# Reading a minibinder's interface with peptide deformylase

The target is peptide deformylase: MNEADFSGAAATAQATPILIAPQAVLRQKGRVVRPEDMAALREGLPGMFAAMYQAPGIGLAAPQIGISMRYAIVDLGEEDAREPIVLINPEIISESEVLHSREEGCLSLPNQYAEVVRPEAVRVRYTSLAGEQIERDVDGLLATCIQHEIDHLDGVLFVDHLSALRRNMILRRLAKEQKAKRG

The starting design is a 71-residue minibinder: GVTLVEIPDPNQPGVTGYVGVQEVDGEEKFLLYYEYPDGSSSEELVDADDLSEEERADIRRRVQAAAEAQQ

Computed backbone of the complex, before any changes:
């Protein structure tokens, strides 16, 4: 019943569909995960991990699969050495003064990428799948991924960090590409 | 050449944005160029229909004003 068990179960699970912007749930602030939510949350994890791995991606937040609740998954590991993390009710409790730029993409904005400036390191607090309160200092790609996923829980997309001109351009291009794909 | 005009960008600290207009094969193209605090940059040539008419008009106005100031 740990993170590795659910990550492993993804191999035989049906991937949950990933929602594409501008779906309304992607703009909602997710509600806090409570103990009574945990059974349903665990039941959905194999499909959620399958969705992330098959896309492929390194992070996925619950709103991206239509669930307006405060949890997300991250896995920076290789296929033969998975490193799954389940972030329940995560929050950033401190940020480095040092900023870095990094190219970001999002499974809810396919084929769209932009450089985003974020704190290089953060301290994150979250509840683990086992119910433990965890505080971690993270940096680099992991810090970027965690900040990106926490943004989703607040209805924030990576393009919201960009100038309005660039954000709107990307969103129009996405809408055009999605219409052509359906036509 | 392309005239680049710095835009006011209320985005993240240390980022400077520029916009430009150029003609390519008789078509108007818009250029977005950004410089980041770590010294990197990004550049993108944008199809006009990915911008609103208001955005295109604003870019043209800013480029024209800059060109006039150089006279």
């Amino acid at each position: 019943m740990n993170e590795a068990d659910f990550s492993g179960a993804a191999a035989t699970a049906q991937a949950t569909p990933i929602l594409i912007a501008p779906q309304a749930v992607l703009r909602q602030k997710g509600r806090v995960v409570r103990p009574e939510d945990m059974a349903a949350l665990r039941e959905g994890l194999p499909g959620m991990f399958a969705a992330m791995y098959q896309a492929p991606g390194i992070g996925l937040a619950a709103p991206q699969i239509g669930i307006s609740m405060r949890y997300a998954i991250v896995d920076l590991g290789e296929e033969d050495a998975r490193e799954p993390i389940v972030l329940i009710n995560p929050e950033i409790i401190s940020e480095s003064e040092v900023l870095h730029s990094r190219e970001e993409g999002c499974l809810s904005l396919p084929n769209q990428y932009a450089e985003v400036v974020r704190p290089e390191a953060v301290r994150v607090r979250y509840t683990s799948l086992a119910g433990e309160q965890i505080e971690r200092d993270v940096d680099g790609l992991l810090a970027t991924c965690i900040q990106h996923e926490i943004d989703h829980l607040d209805g924030v997309l990576f393009v919201d960090h960009l100038s309005a001109l660039r954000r709107n351009m990307i969103l129009r291009r996405l809408a055009k590409e999605q219409k052509a794909k359906r036509g | 050449g392309v005239t680049l005009v710095e835009i006011p960008d209320p985005n993240q600290p240390g980022v400077t944005g520029y916009v430009g207009v150029q003609e390519v094969d008789g078509e108007e193209k818009f250029l977005l160029y950004y410089e980041y605090p770590d010294g990197s940059s990004s550049e993108e040539l944008v199809d006009a229909d990915d911008l609103s008419e208001e955005e295109r008009a604003d870019i043209r106005r800013r480029v024209q004003a800059a060109a006039e100031a150089q006279q």

The site on the target spans strand residues L99 to S101 and E115 to V117, a loop at L162 and S163, and the helical segments on either side of that loop. The later segment carries hydrophobic L165 and M169 among positively charged R166, R172, R173 and K176. Every residue numbered 99 or higher here is the target's, and the lower numbers are the binder's.

All structures and changes in binding come from a computer model of the interface, and none is measured. Each variant is made from the best design so far and compared with it.

## P10→E

Will P10→E let the binder engage the target more strongly? Yes, the prediction is stronger binding. Proline in this binder loop has no lasting contact with the target, whereas glutamate rests against S163 and hydrogen bonds to the backbone of A164. Backbone NH groups at the start of a helix often welcome a carboxylate, which may explain the gain even as binder P13 leaves L99. The mutation is carried forward.

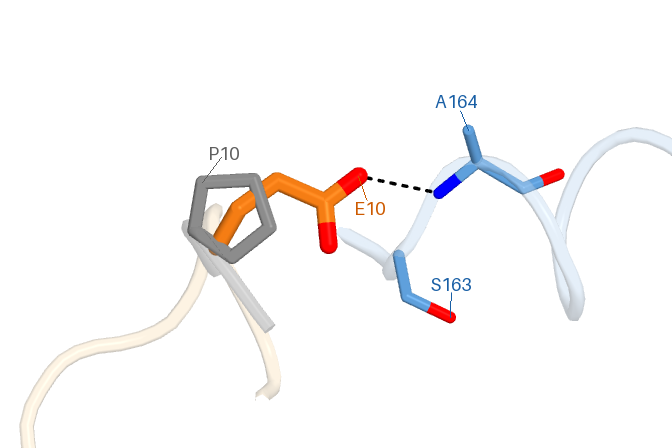
P10→E, with the old side chain in gray, the new one in orange, and target S163 and A164 in blue. In every panel, a dashed line is a polar contact in that particular model; the description keeps to bonds found in a majority of the models.

## D47→G

Is D47→G worth synthesizing if the goal is tighter binding? Probably not, since predicted binding is unchanged. The aspartate, on the binder's fourth strand, only grazes target K176, and glycine makes no persistent contact, so there seems little to lose. Binder P13 regains L99 and D50 pairs with R173, without net benefit. D47 stays.

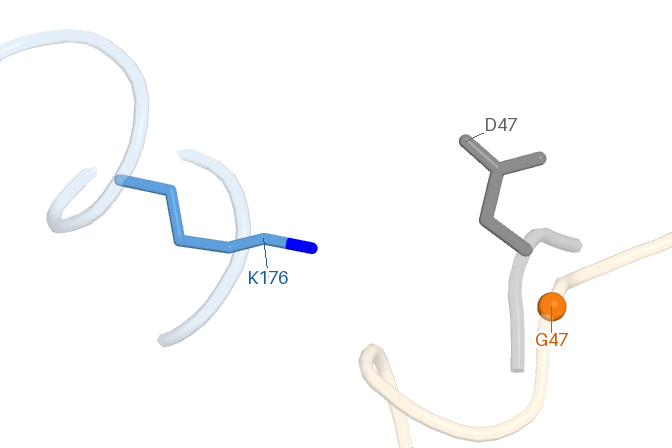
D47→G beside target K176.

## D50→K

Does D50→K retain less affinity than the best design so far? Yes, it is predicted to retain far less. Lysine keeps this loop position's backbone hydrogen bond to target R172, but loses aspartate's contact with R173 and salt bridge to K176. The neighbouring D49 loses its bridge to K176 too. A positive side chain is probably repelled by this positive surface, and the variant is dropped.

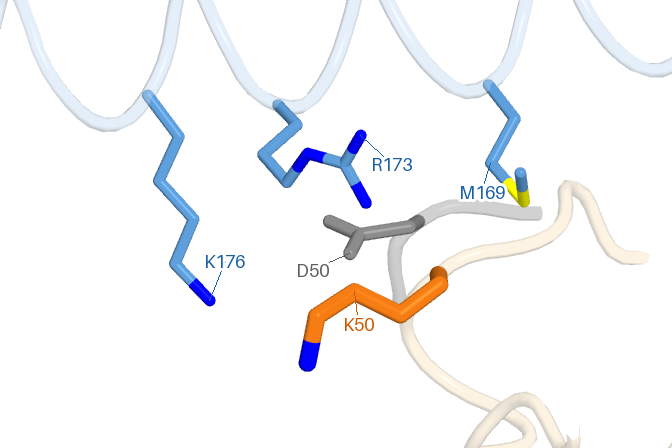
D50→K with target M169, R173 and K176.

## D47→Q

Does binding rise after D47→Q? No, in the model it stays flat. Aspartate's marginal contact with target K176 disappears, and glutamine finds no regular partner. Together with the glycine result, this suggests that position 47 contributes little to the interface. The design keeps D47.

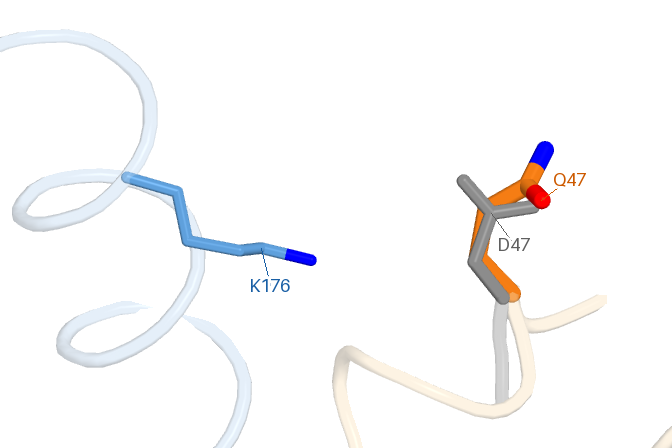
D47→Q beside target K176.

## S40→K + S52→A + E55→N

Will the target be bound less tightly after S40→K + S52→A + E55→N? No, it is predicted to be bound more tightly. On the fourth strand, serine's hydrogen bond to target S101 gives way to one from lysine to that residue's backbone, and binder D38 settles against S101. Loop position 52 only skims R172, before and after.

In the binder's helix, asparagine keeps glutamate's contact with L165 but gives up its salt bridge to R172. Binder L32 also leaves M169, and D50 loses its backbone bond to R172. These contacts do not clearly explain the gain, and no single mutation can take the credit. All three are carried forward.

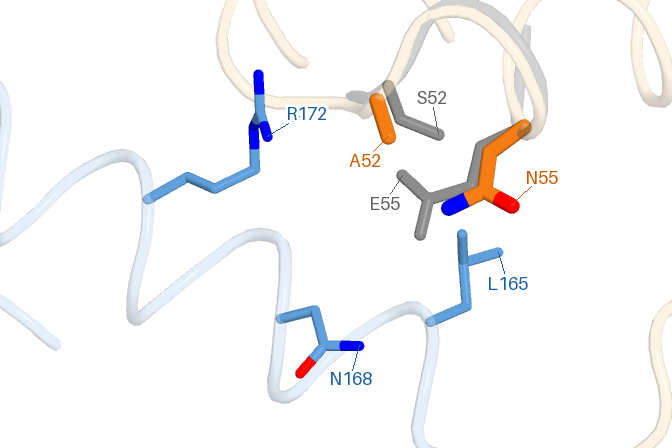
E55→N and S52→A with target L165, N168 and R172.

## D50→Q

How would D50→Q change the interaction with the target? It is expected to weaken it. Glutamine still lies against target R173 but cannot form aspartate's salt bridge to K176. A neutral residue here hurts and a positive one, tried earlier, hurts greatly, which points to the negative charge as the useful feature. D50 stays.

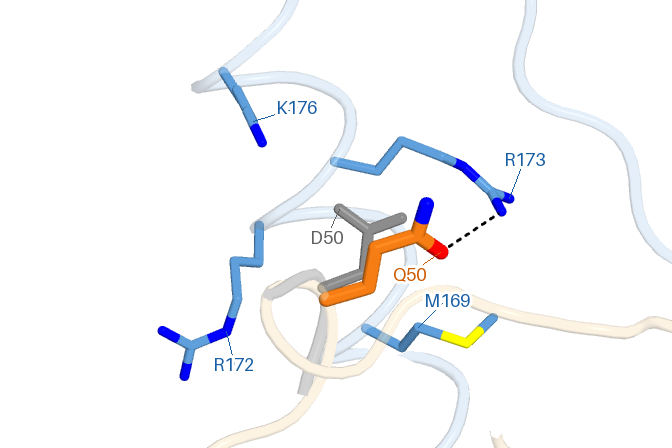
D50→Q with target M169, R172, R173 and K176.

## L51→Q

Will L51→Q give the binder a stronger hold on the target? No, the modelled hold is far weaker. Both side chains reach from the binder loop to target M169, but a polar amide is probably a poor substitute for leucine against methionine. Binder N55 also loses L165 and D49 loses its bridge to K176. New contacts elsewhere do not compensate, and the variant is set aside.

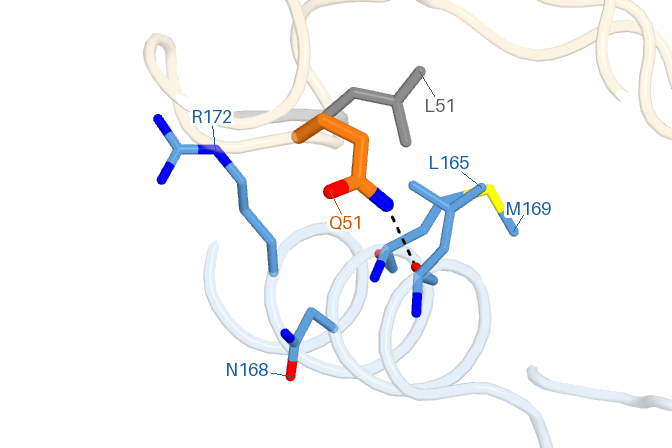
L51→Q with target L165, N168, M169 and R172.

## L51→K

Is L51→K worth making for tighter binding? No, it is predicted to bind far worse. Leucine sits against target M169, but the model cannot place the lysine variant reliably, so its contacts are unknown. A plausible reading is that a positive charge suits neither the hydrophobic patch nor the arginines around it. The mutation is not kept.

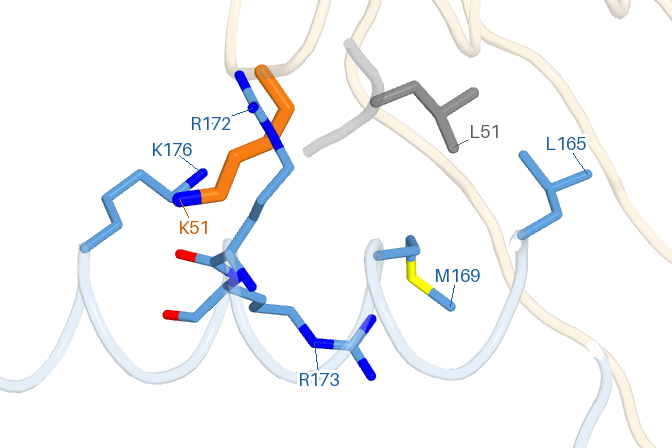
L51→K laid onto the earlier design's pose, with target L165, M169, R172, R173 and K176.

## L51→F

Does L51→F retain less affinity than the best design so far? No, its computed affinity is higher. Where leucine touches target M169, phenylalanine reaches both M169 and L165, so the larger ring appears to cover the hydrophobic patch better. Around it, binder E44 gains a salt bridge to R166, D50 meets M169, and D49 trades its salt bridge with K176 for a backbone hydrogen bond. F51 is carried forward.

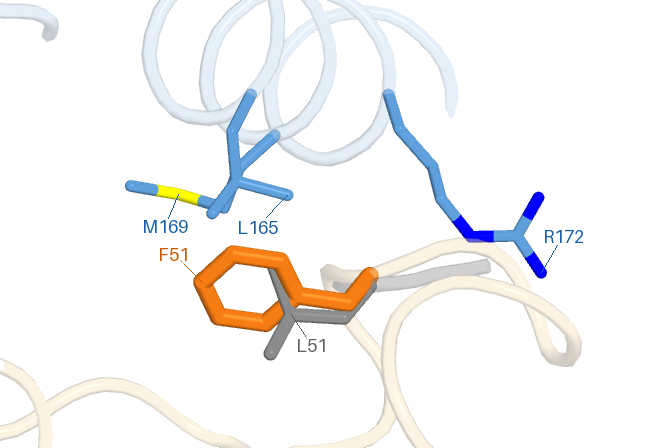
L51→F with target L165, M169 and R172.

## Q12→E

Does binding rise after Q12→E? No, predicted binding falls. Glutamate preserves this loop residue's hydrogen bond to the target V117 backbone and its contacts with V117 and H161, but loses L162. Binder D9 and E10 also let go of S163, and E10 of A164. Another negative charge may unsettle an already acidic loop. Q12 stays.

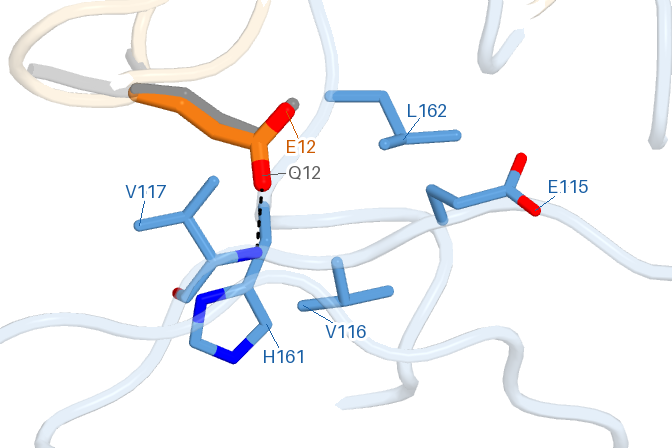
Q12→E with target E115, V116, V117, H161 and L162.

## Y36→E

Will the target be bound less tightly after Y36→E? Yes, far less tightly, the model predicts. Tyrosine on the binder's third strand lies against target S101 and E115. Glutamate hydrogen bonds to S101 and still touches E115, but brings like charges together, while binder D38 loses its hydrogen bonds to S101 and its contact with H100. Repulsion and loss of the ring could both contribute. Y36 stays.

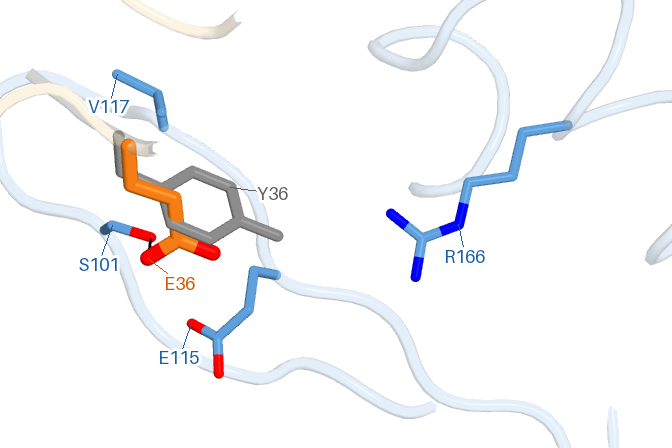
Y36→E with target S101, E115, V117 and R166.

## D49→Q

How would D49→Q change the interaction? By prediction, it likely would not change it. In the best design so far, this loop residue hydrogen bonds through its backbone to target R172 and K176. Glutamine does the same, which probably explains why the charge is dispensable here. The design keeps D49.

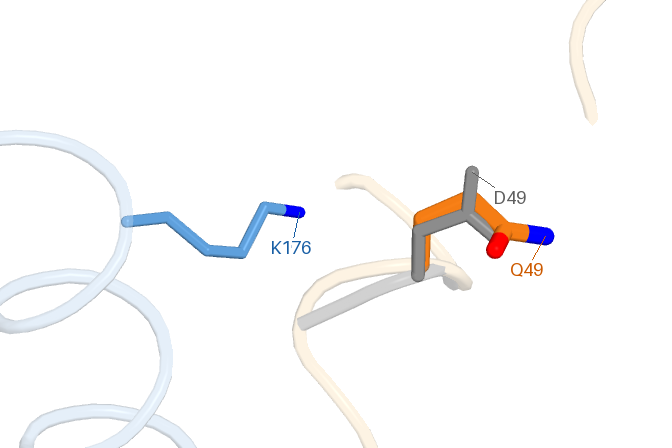
D49→Q beside target K176.

## Y36→R

Will Y36→R let the binder engage the target more strongly? No, predicted engagement is far weaker. Arginine keeps tyrosine's contacts with target S101 and E115, even adding a hydrogen bond to the first and a salt bridge to the second. However, binder D38 fits less closely against H100 and S101, and E44 loses its bridge to R166. Since either charge fares badly at position 36, the aromatic ring's shape may be what matters. Tyrosine is retained.

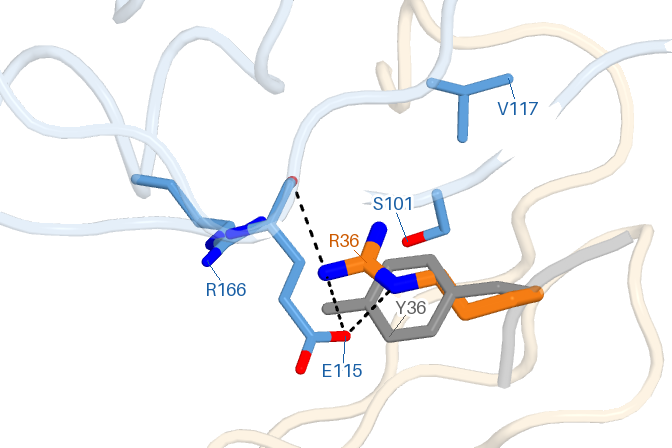
Y36→R with target S101, E115, V117 and R166.

## E10→P

Is E10→P worth synthesizing for a tighter binder? No, it is expected to bind worse. Restoring the original proline removes glutamate's contact with target S163 and its hydrogen bond to the A164 backbone, with nothing in their place. This reversal supports the idea that glutamate still helps after the later mutations. E10 stays.

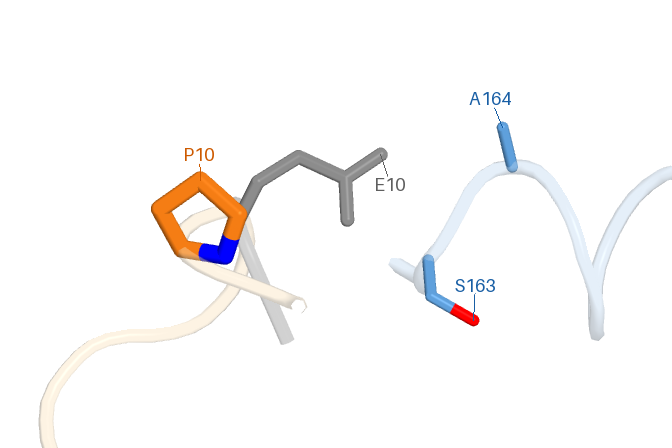
E10→P with target S163 and A164.

## D9→N + F51→V + N55→E

Does D9→N + F51→V + N55→E retain less affinity than the best design so far? Yes, its predicted affinity is lower. Asparagine at loop position 9 loses aspartate's contact with target S163. Valine only brushes L165 and R172, where phenylalanine covers L165 and M169. Glutamate at 55 keeps L165 and adds a hydrogen bond to N168. Reduced hydrophobic cover is a plausible cause, but the three effects cannot be separated. None of these mutations is kept.

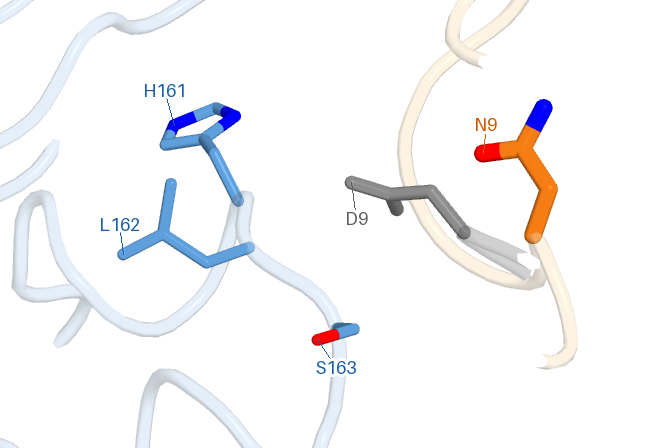
D9→N with target H161, L162 and S163.

## S42→T

Does binding rise after S42→T? No, computed binding stays level. Serine on the fourth strand hardly reaches target E115, while threonine, with its extra methyl group, rests against it. Binder Y36 gains contacts with V117 and R166, but E44 loses its bridge to R166, so the changes may cancel. S42 stays.

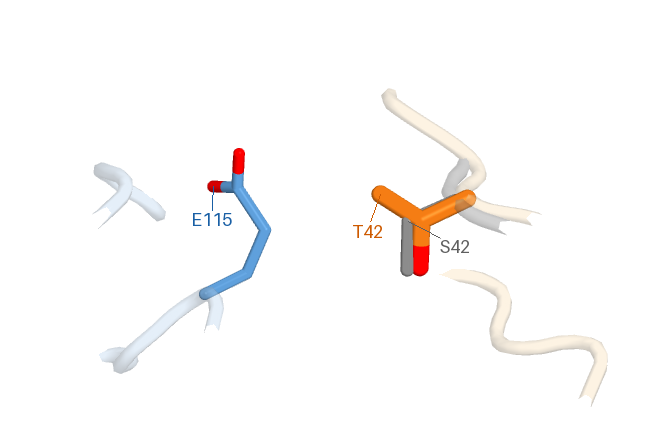
S42→T beside target E115.

## D49→N

Will the target be held less tightly after D49→N? No, about equally tightly in the model. Asparagine keeps the backbone hydrogen bond to target K176 but not the one to R172, and binder D50 loses its bridge to R173, at no evident cost. As with glutamine, a neutral amide seems adequate here. The design keeps D49.

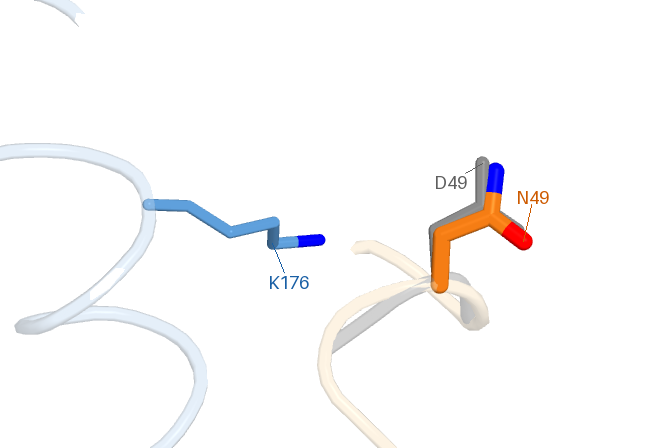
D49→N beside target K176.

## D9→M

How would D9→M change the interaction with the target? It is predicted to weaken it greatly. Methionine touches target S163 just as aspartate does, but binder E10 loses S163, and Q12 loses both its packing and its hydrogen bond with V117. The short, charged aspartate may hold the loop in a shape that lets its neighbours reach the target. D9 stays.

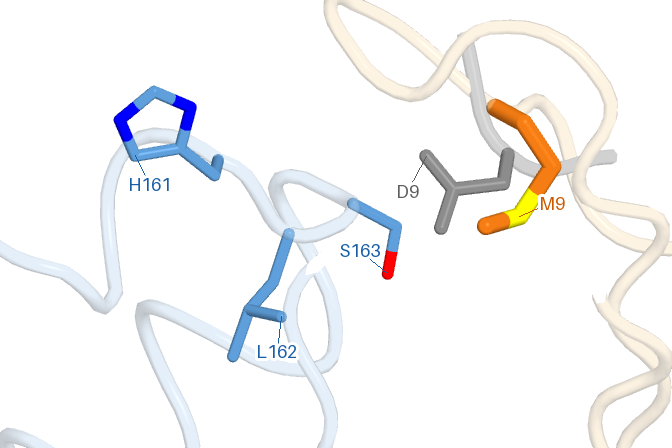
D9→M with target H161, L162 and S163.

## P10→E + S40→K + L51→F + S52→A + E55→N

The best design overall carries these five mutations and is predicted to bind far better than the starting design.

Its sequence is: GVTLVEIPDENQPGVTGYVGVQEVDGEEKFLLYYEYPDGKSSEELVDADDFAEENRADIRRRVQAAAEAQQ

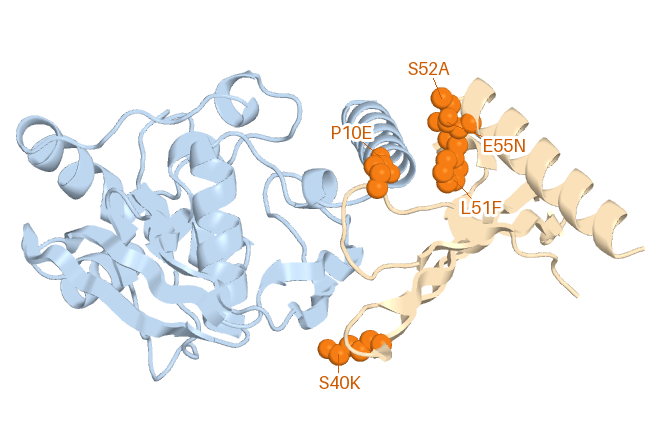
The whole final complex, with the target in pale blue, the binder in pale orange and the side chains that differ from the start as orange spheres.

What, then, does this target want from a binder? Along the target's helix, the predictions favor a large hydrophobic side chain at binder position 51 to cover L165 and M169, with phenylalanine the best of those tried. Beside it they favor a negative charge at 50, facing R173 and K176. Across V117 and the stretch from H161 to A164, they favor a binder loop with aspartate at 9, glutamate at 10 and neutral glutamine at 12. Against S101 and E115, they favor tyrosine at 36.

Binder K40, A52 and N55 are supported only as a group, and the substitutions tried at 42, 47 and 49 make little predicted difference. The choices to avoid, by these predictions, are glutamine or lysine at 50 or 51, either charge in place of the ring at 36, methionine at 9, proline at 10 and an added negative charge at 12.